Recognition of an ABC transporter subunit by a nanobody

A surface that mixes nonpolar side chains, charges and exposed backbone asks a binder to bury hydrocarbon without stranding polar groups. The site considered here, on an ABC-2 type transport system ATP-binding protein from Lewinellaceae, posed this problem across helices, loops and a short strand.

Target: MVVRNLTRSFGTMPVLRGVDLDLPAGTVHGIVGHNGAGKTTLFRCLAGLLDCRGDIQPRPAEVRTRIGFLPTDPSFPSYVTGWEYLKLCCAARQLPTEDFADQNLFDLPLDRYAEDYSTGMKKKLALFGLLVQQNDLYLLDEPFNGVDIQSNLLMQALLRRLRERGKTVLLSSHVFAGLRENCDAISVLRDGRIERTVSPDAYDSLEKELRDYVVGARLDRLRID

Starting nanobody: QVQLVETGGGLVQAGGSLRLSCAASGNIDSILTYGWYRQAPGKQRELVAAIDVAGFTFYADSVQGRFTISRDNAKNAVYLQMNSLTPEDTAVYFCNANNADLFRPAPVPEYWGQGTQVTVSS

Co-folded model of the target and the binder:
Amino acid sequence: MVVRNLTRSFGTMPVLRGVDLDLPAGTVHGIVGHNGAGKTTLFRCLAGLLDCRGDIQPRPAEVRTRIGFLPTDPSFPSYVTGWEYLKLCCAARQLPTEDFADQNLFDLPLDRYAEDYSTGMKKKLALFGLLVQQNDLYLLDEPFNGVDIQSNLLMQALLRRLRERGKTVLLSSHVFAGLRENCDAISVLRDGRIERTVSPDAYDSLEKELRDYVVGARLDRLRID
Amino acid sequence: QVQLVETGGGLVQAGGSLRLSCAASGNIDSILTYGWYRQAPGKQRELVAAIDVAGFTFYADSVQGRFTISRDNAKNAVYLQMNSLTPEDTAVYFCNANNADLFRPAPVPEYWGQGTQVTVSS
Repeated sequence: MVVRNLTRSFGTMPVLRGVDLDLPAGTVHGIVGHNGAGKTTLFRCLAGLLDCRGDIQPRPAEVRTRIGFLPTDPSFPSYVTGWEYLKLCCAARQLPTEDFADQNLFDLPLDRYAEDYSTGMKKKLALFGLLVQQNDLYLLDEPFNGVDIQSNLLMQALLRRLRERGKTVLLSSHVFAGLRENCDAISVLRDGRIERTVSPDAYDSLEKELRDYVVGARLDRLRID
Repeated sequence: QVQLVETGGGLVQAGGSLRLSCAASGNIDSILTYGWYRQAPGKQRELVAAIDVAGFTFYADSVQGRFTISRDNAKNAVYLQMNSLTPEDTAVYFCNANNADLFRPAPVPEYWGQGTQVTVSS
């Protein structure tokens, strides 16, 4: 996927201000940025859920049925069980319904309404739905946030499996440590733009730079009179 | 805002048919999914059928083969054709709309109609 000069505003408030991003097939790529940097808006544009200006190749409308999107806080239709949600995911790809009990690696209570799941369980169900759809591109917005340690380890193993299968993954975090062990490259999103992209040999220096910037910026905003 | 108005409910004998209609009005251009839900007395509301903008359909196991969901974009209407009705189909039927694909769990507005009563006599 290739993204050039991607912009999006809400009324007069610009959020994406010219994003350039190269996402090679078969890679795991990270986006790091603070809350409000535009990560979620970027992911929604790439998923085809939000209008935008600029160039995205391939166009999201042409590949909608091959893109899986995991939002930060998944939401499900009211009164839909986990089982019914997985059936919906299969139907959207014209795939046969399977016995998901054997594939329920997260041990979810599939007979319960998805809306009644915990935040972590909702994220697990949404991810399960993306996996049964057999997507080519996975857009994972804050996938580690609000999930326990065991589920995060399983998530990391799934990322490795997706890479081994030649799948493409873009994931975001506001915490660099969550990205560094999983990503082939990391891009810094700041103020609606990709500031730079680094490979693993620069992860240590970038993590230190980001830590020093965040601490300094937060202290400058603190008013102690 | 989106308004949904259901019509076509009523009393029918077992084995009979009904066609429910849902008229959508207001800010409907962003709607990606319509659904029919039902709630029997003393039971929880359940998904019956759904249709998205691409024409993909879903049916609950209890209605598969008997019910058909369809839409008419020119009339901004969604229909539920209910055949081979049984007393277990007795419920209030609700039209639902939202701005999400059926298979994408995005946090988007969800809209409900007031419901229409369907009663199937034995």

All structures and binding effects described here were computed, and none was measured. Numbering is sequential along each chain rather than by an antibody scheme. The starting nanobody served as the first reference.

The first design combined F56L, T57M, F58L and F103R. Binder Phe56 and Thr57 had grazed target Ala91, Phe58 had rested on target Lys87 and Leu88, and Phe103 had contacted target Tyr85, Cys89 and Ala92. Predicted affinity decreased sharply. No reliable pose emerged, although placing a charge among nonpolar neighbours may have contributed.

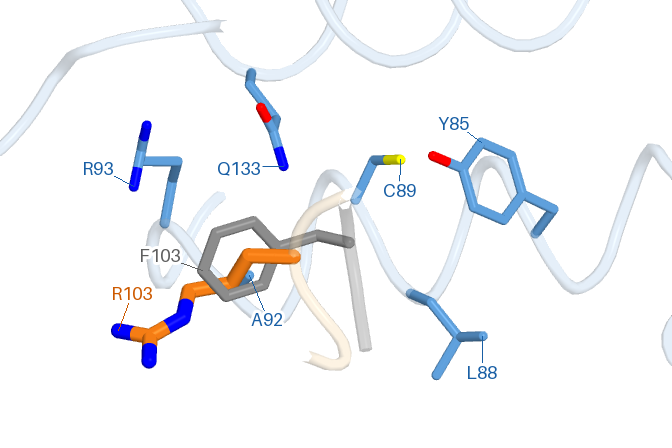
F103R near target Tyr85, Cys89 and Ala92, with the old side chain gray, the new one orange and target residues blue. Only one of the repeated predictions is pictured each time, with dashes for its possible hydrogen bonds; some don't hold up in repeat predictions, and the text doesn't count them.

F58P and L102W replaced two binder residues that both leaned on target Leu88. This design was predicted to bind more weakly. Its placement was uncertain, so contacts could not assign the loss to either mutation.

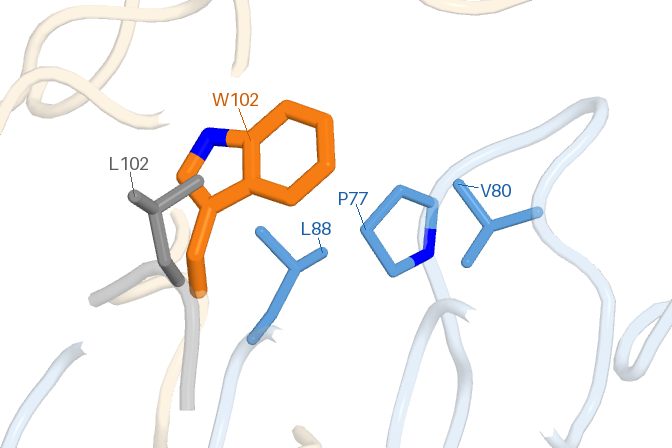
L102W beside target Pro77, Val80 and Leu88.

Next came F56L, D101N, F103M and E110I. Besides the two phenylalanines, these altered binder Asp101, salt-bridged to target Arg64, and binder Glu110, hydrogen-bonded to target Ser78. The set was expected to reduce affinity greatly. Weakened polar anchoring was a possible cause, but there was no dependable pose to examine.

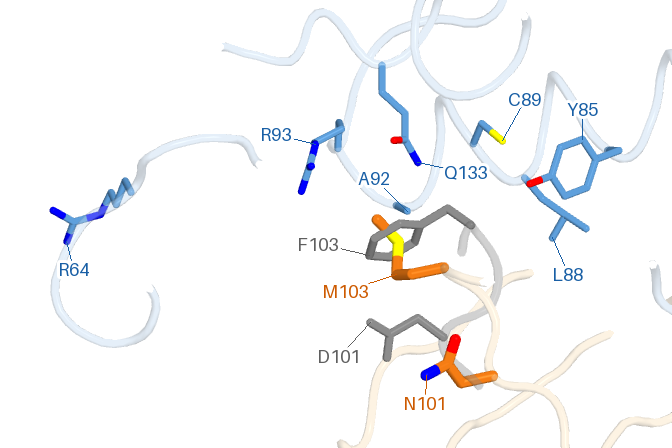
F103M and D101N with target Arg64, Tyr85 and Ala92.

D101E and F103L changed the binder's partners for target Arg64 and the Cys89 and Ala92 patch. The pair was predicted to be neutral and was not kept. Binder Glu101 preserved the salt bridge and Leu103 lay against target Leu88 and Ala92, suggesting that similar chemistry sufficed.

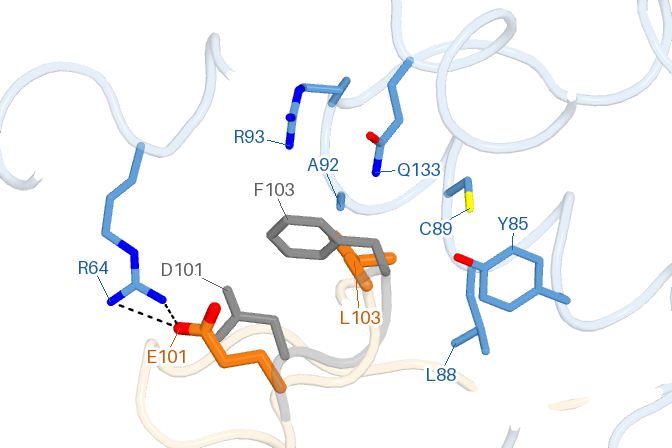
F103L and D101E with target Arg64, Leu88 and Ala92.

F56G removed a ring that skimmed target Ala91, Ala92 and Gln94, while L102F enlarged a side chain resting on target Leu88. Predicted affinity increased, and this design became the reference. Binder Gly56 made no persistent contact, and Phe102 still met target Leu88. Either a broader nonpolar face or removal of a little-used ring could have helped.

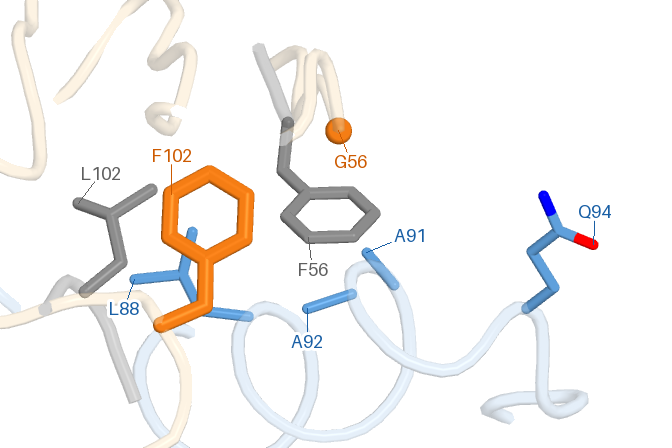
L102F and F56G near target Leu88, Ala91, Ala92 and Gln94.

The following design carried F102W, R104N, P107V and V108I. Binder Phe102 had touched target Leu88, and Arg104 had met target Leu49 and hydrogen-bonded to the backbone of Ala47 and Arg64. Binder Pro107 had rested on target Pro71, with Val108 brushing target Ser75. Predicted affinity hardly moved, and the reference stood. Binder Trp102 reached target Ala92 and Gln133, Asn104 and Val107 hydrogen-bonded to target Phe69 and Ser75 respectively, and Ile108 met target Pro77. Lost packing between binder Pro105 and target Phe76 may have offset these additions.

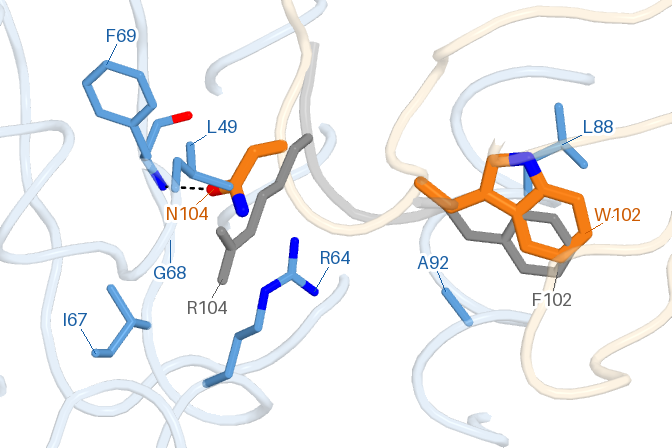
R104N and F102W among target Leu49, Phe69, Leu88 and Ala92.

F102M and R104K again varied the binder residues lying against target Leu88 and Leu49. No appreciable change in affinity was predicted, and neither was retained. Binder Met102 kept the contact with target Leu88, whereas Lys104 lost the arginine's hydrogen bonds, which were therefore perhaps worth little.

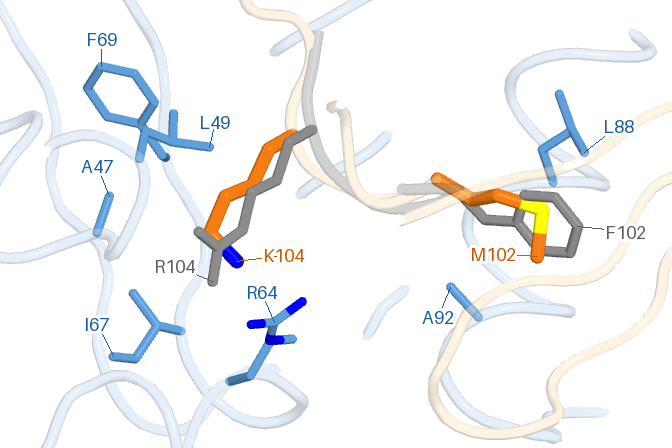
R104K and F102M with target Ala47, Leu49, Arg64 and Leu88.

F58L and E110N replaced the ring on target Lys87 and Leu88 and the carboxylate bonded to target Ser78. The combination was predicted to be strongly deleterious, and the complex could not be modelled with confidence. At least one of these positions probably served as an anchor.

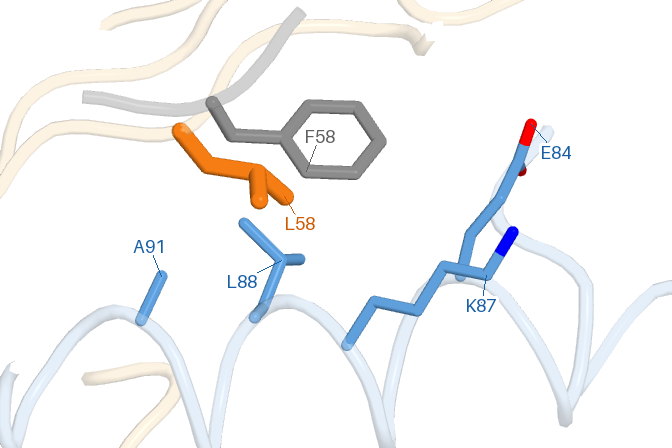
F58L against target Glu84, Lys87, Leu88 and Ala91.

D52T altered a residue with no stable target contact. It came with P105A, at a proline that touched target Pro74, Phe76 and Ala126 and shared a backbone hydrogen bond with Ser75. The design was predicted to bind much more tightly and became the reference. Binder Ala105 kept that bond and sat against target Pro71 and Pro74, while Thr52 remained unengaged. Binder Phe102 gained packing on target Tyr85 and Cys89, as did binder Leu47 on target Glu84. Removing the proline may have let the CDR3 loop settle, though losing the aspartate's charge could also have mattered.

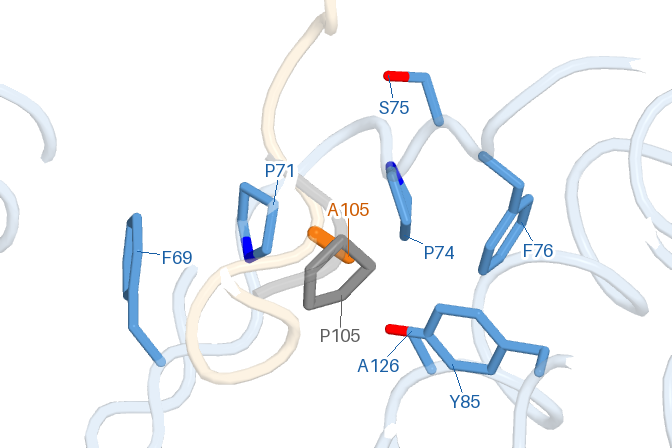
P105A near target Pro71, Pro74, Ser75 and Phe76.

A54E and F103G followed. The backbone of binder Ala54 had bonded to target Gln94, while Phe103 now lay on target Ala92, Arg93 and Gln133 and paired its backbone with that of Phe69. The predicted effect was neutral, leaving the reference unchanged. Both backbone bonds survived, and binder Glu54 formed a salt bridge with target Arg64. Either the ring was dispensable or the new bridge compensated for it.

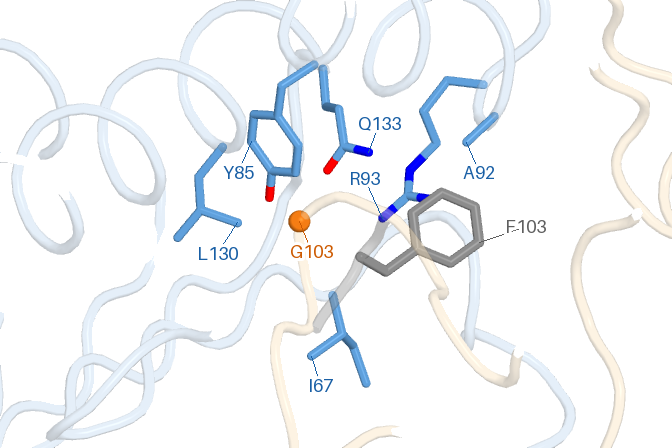
F103G beside target Ala92, Arg93 and Gln133.

T57P and A105S changed a threonine at the edge of target Ala91 and the alanine on target Pro71 and Pro74. Affinity was expected to stay about level, so the reference remained. Binder Ser105 lost steady contact, perhaps balanced by a new backbone hydrogen bond between binder Gly56 and target Ala91.

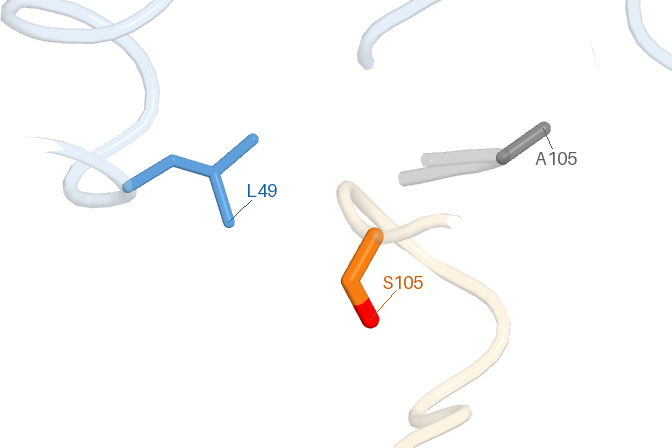
A105S near target Leu49, with the old binder superimposed on the new pose.

Another design joined A50Q, G56Y, F103S and A105D. Binder Ala50 and Gly56 had lightly touched target Leu88 and Gln94 respectively, while Phe103 and Ala105 held the target backbone at Phe69 and Ser75. Predicted affinity decreased steeply. Binder Gln50 and Tyr56 engaged target Leu88 and Gln94 more fully, and Asp105 paired with target Arg44, but both backbone bonds disappeared. The new polar contacts apparently could not repay that loss.

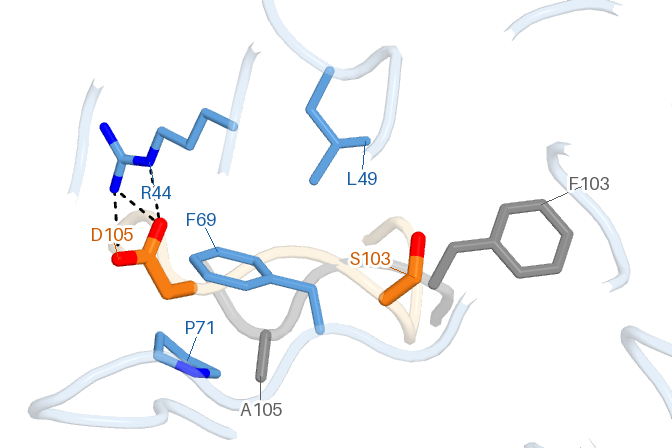
A105D and F103S with target Arg44, Leu49, Phe69 and Pro71, the old binder overlaid on the new pose.

F102L and E110P replaced a ring now surrounded by target Pro77, Tyr85, Leu88, Cys89 and Ala92, and the glutamate holding target Ser78. Much weaker binding was predicted. Binder Leu102 only grazed target Gln133, Pro110 made no lasting contact, and Ala105 lost its bond to target Ser75, suggesting that the whole loop had loosened.

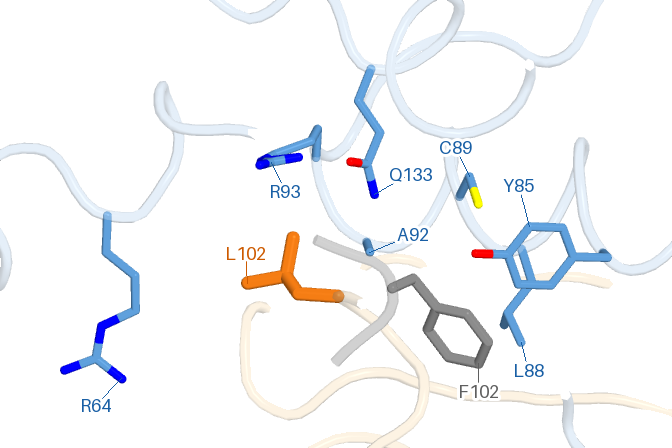
F102L among target Tyr85, Leu88, Cys89, Ala92 and Gln133.

A100F, F103G, R104A and A106I redistributed bulk along CDR3. Binder Ala100 had brushed target Pro77, Phe103 had covered target Ala92, Arg93 and Gln133, Arg104 had contacted target Ala47, Leu49 and Phe69, and the Ala106 backbone had bonded to target Ser75. Together the mutations were expected to enhance affinity, and all were kept. Binder Phe100 spread over target Ser75, Phe76, Pro77 and Tyr85, and Ile106 over target Phe69 and Pro71. The Gly103 backbone bonded to target Arg64 as well as Phe69, and Ala104 still touched target Leu49 and Phe69. Added nonpolar burial and removal of a positive charge near target Arg64 were both plausible contributors.

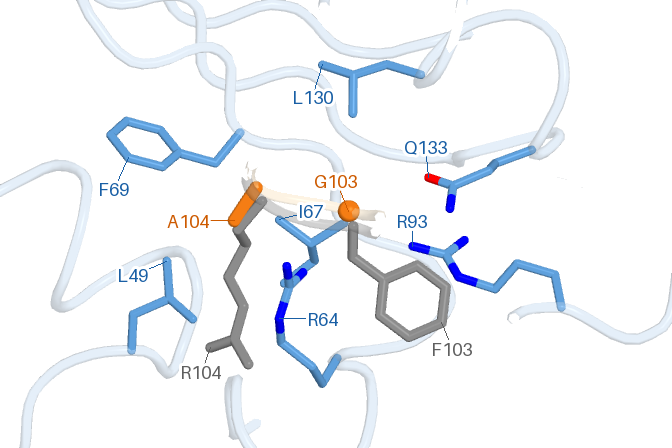
F103G and R104A near target Leu49, Arg64 and Phe69.

That design was the best overall, predicted to bind far more tightly than the start and modelled with a confident interface. It carried D52T, F56G, A100F, L102F, F103G, R104A, P105A and A106I.

Final nanobody: QVQLVETGGGLVQAGGSLRLSCAASGNIDSILTYGWYRQAPGKQRELVAAITVAGGTFYADSVQGRFTISRDNAKNAVYLQMNSLTPEDTAVYFCNANNFDFGAAIPVPEYWGQGTQVTVSS

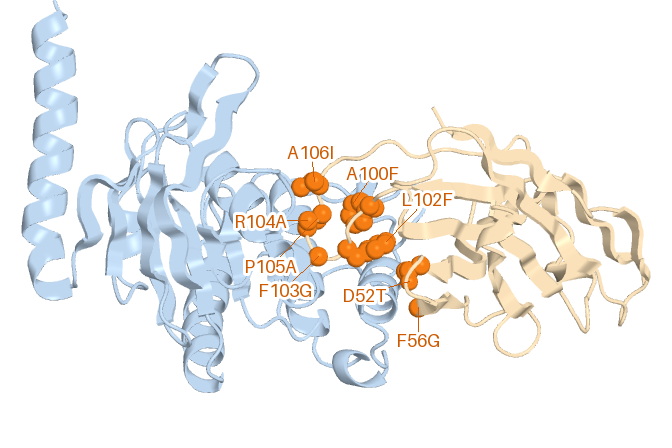
The final complex, with the target pale blue, the binder pale orange and side chains that differ from the start as orange spheres.

For this target, the predictions favored a CDR3 combining large nonpolar residues with small ones. Binder Phe100 and Phe102 covered the surface around target Pro77 and Tyr85, and Ile106 covered target Phe69 and Pro71. Small residues at binder positions 103 to 105 accommodated backbone hydrogen bonds to target Phe69 and Ser75. Acids at binder positions 61, 101 and 110 met target Lys87, Arg64 and Ser78 respectively, binder Phe58 lay on the helix bearing target Leu88, and the unvaried framework residues Tyr37, Arg45 and Trp112 gathered around target Tyr79.

The predictions disfavored every design that replaced binder Phe58 or Glu110, as well as those with a charge at position 103 or 105, although none of these mutations was examined alone.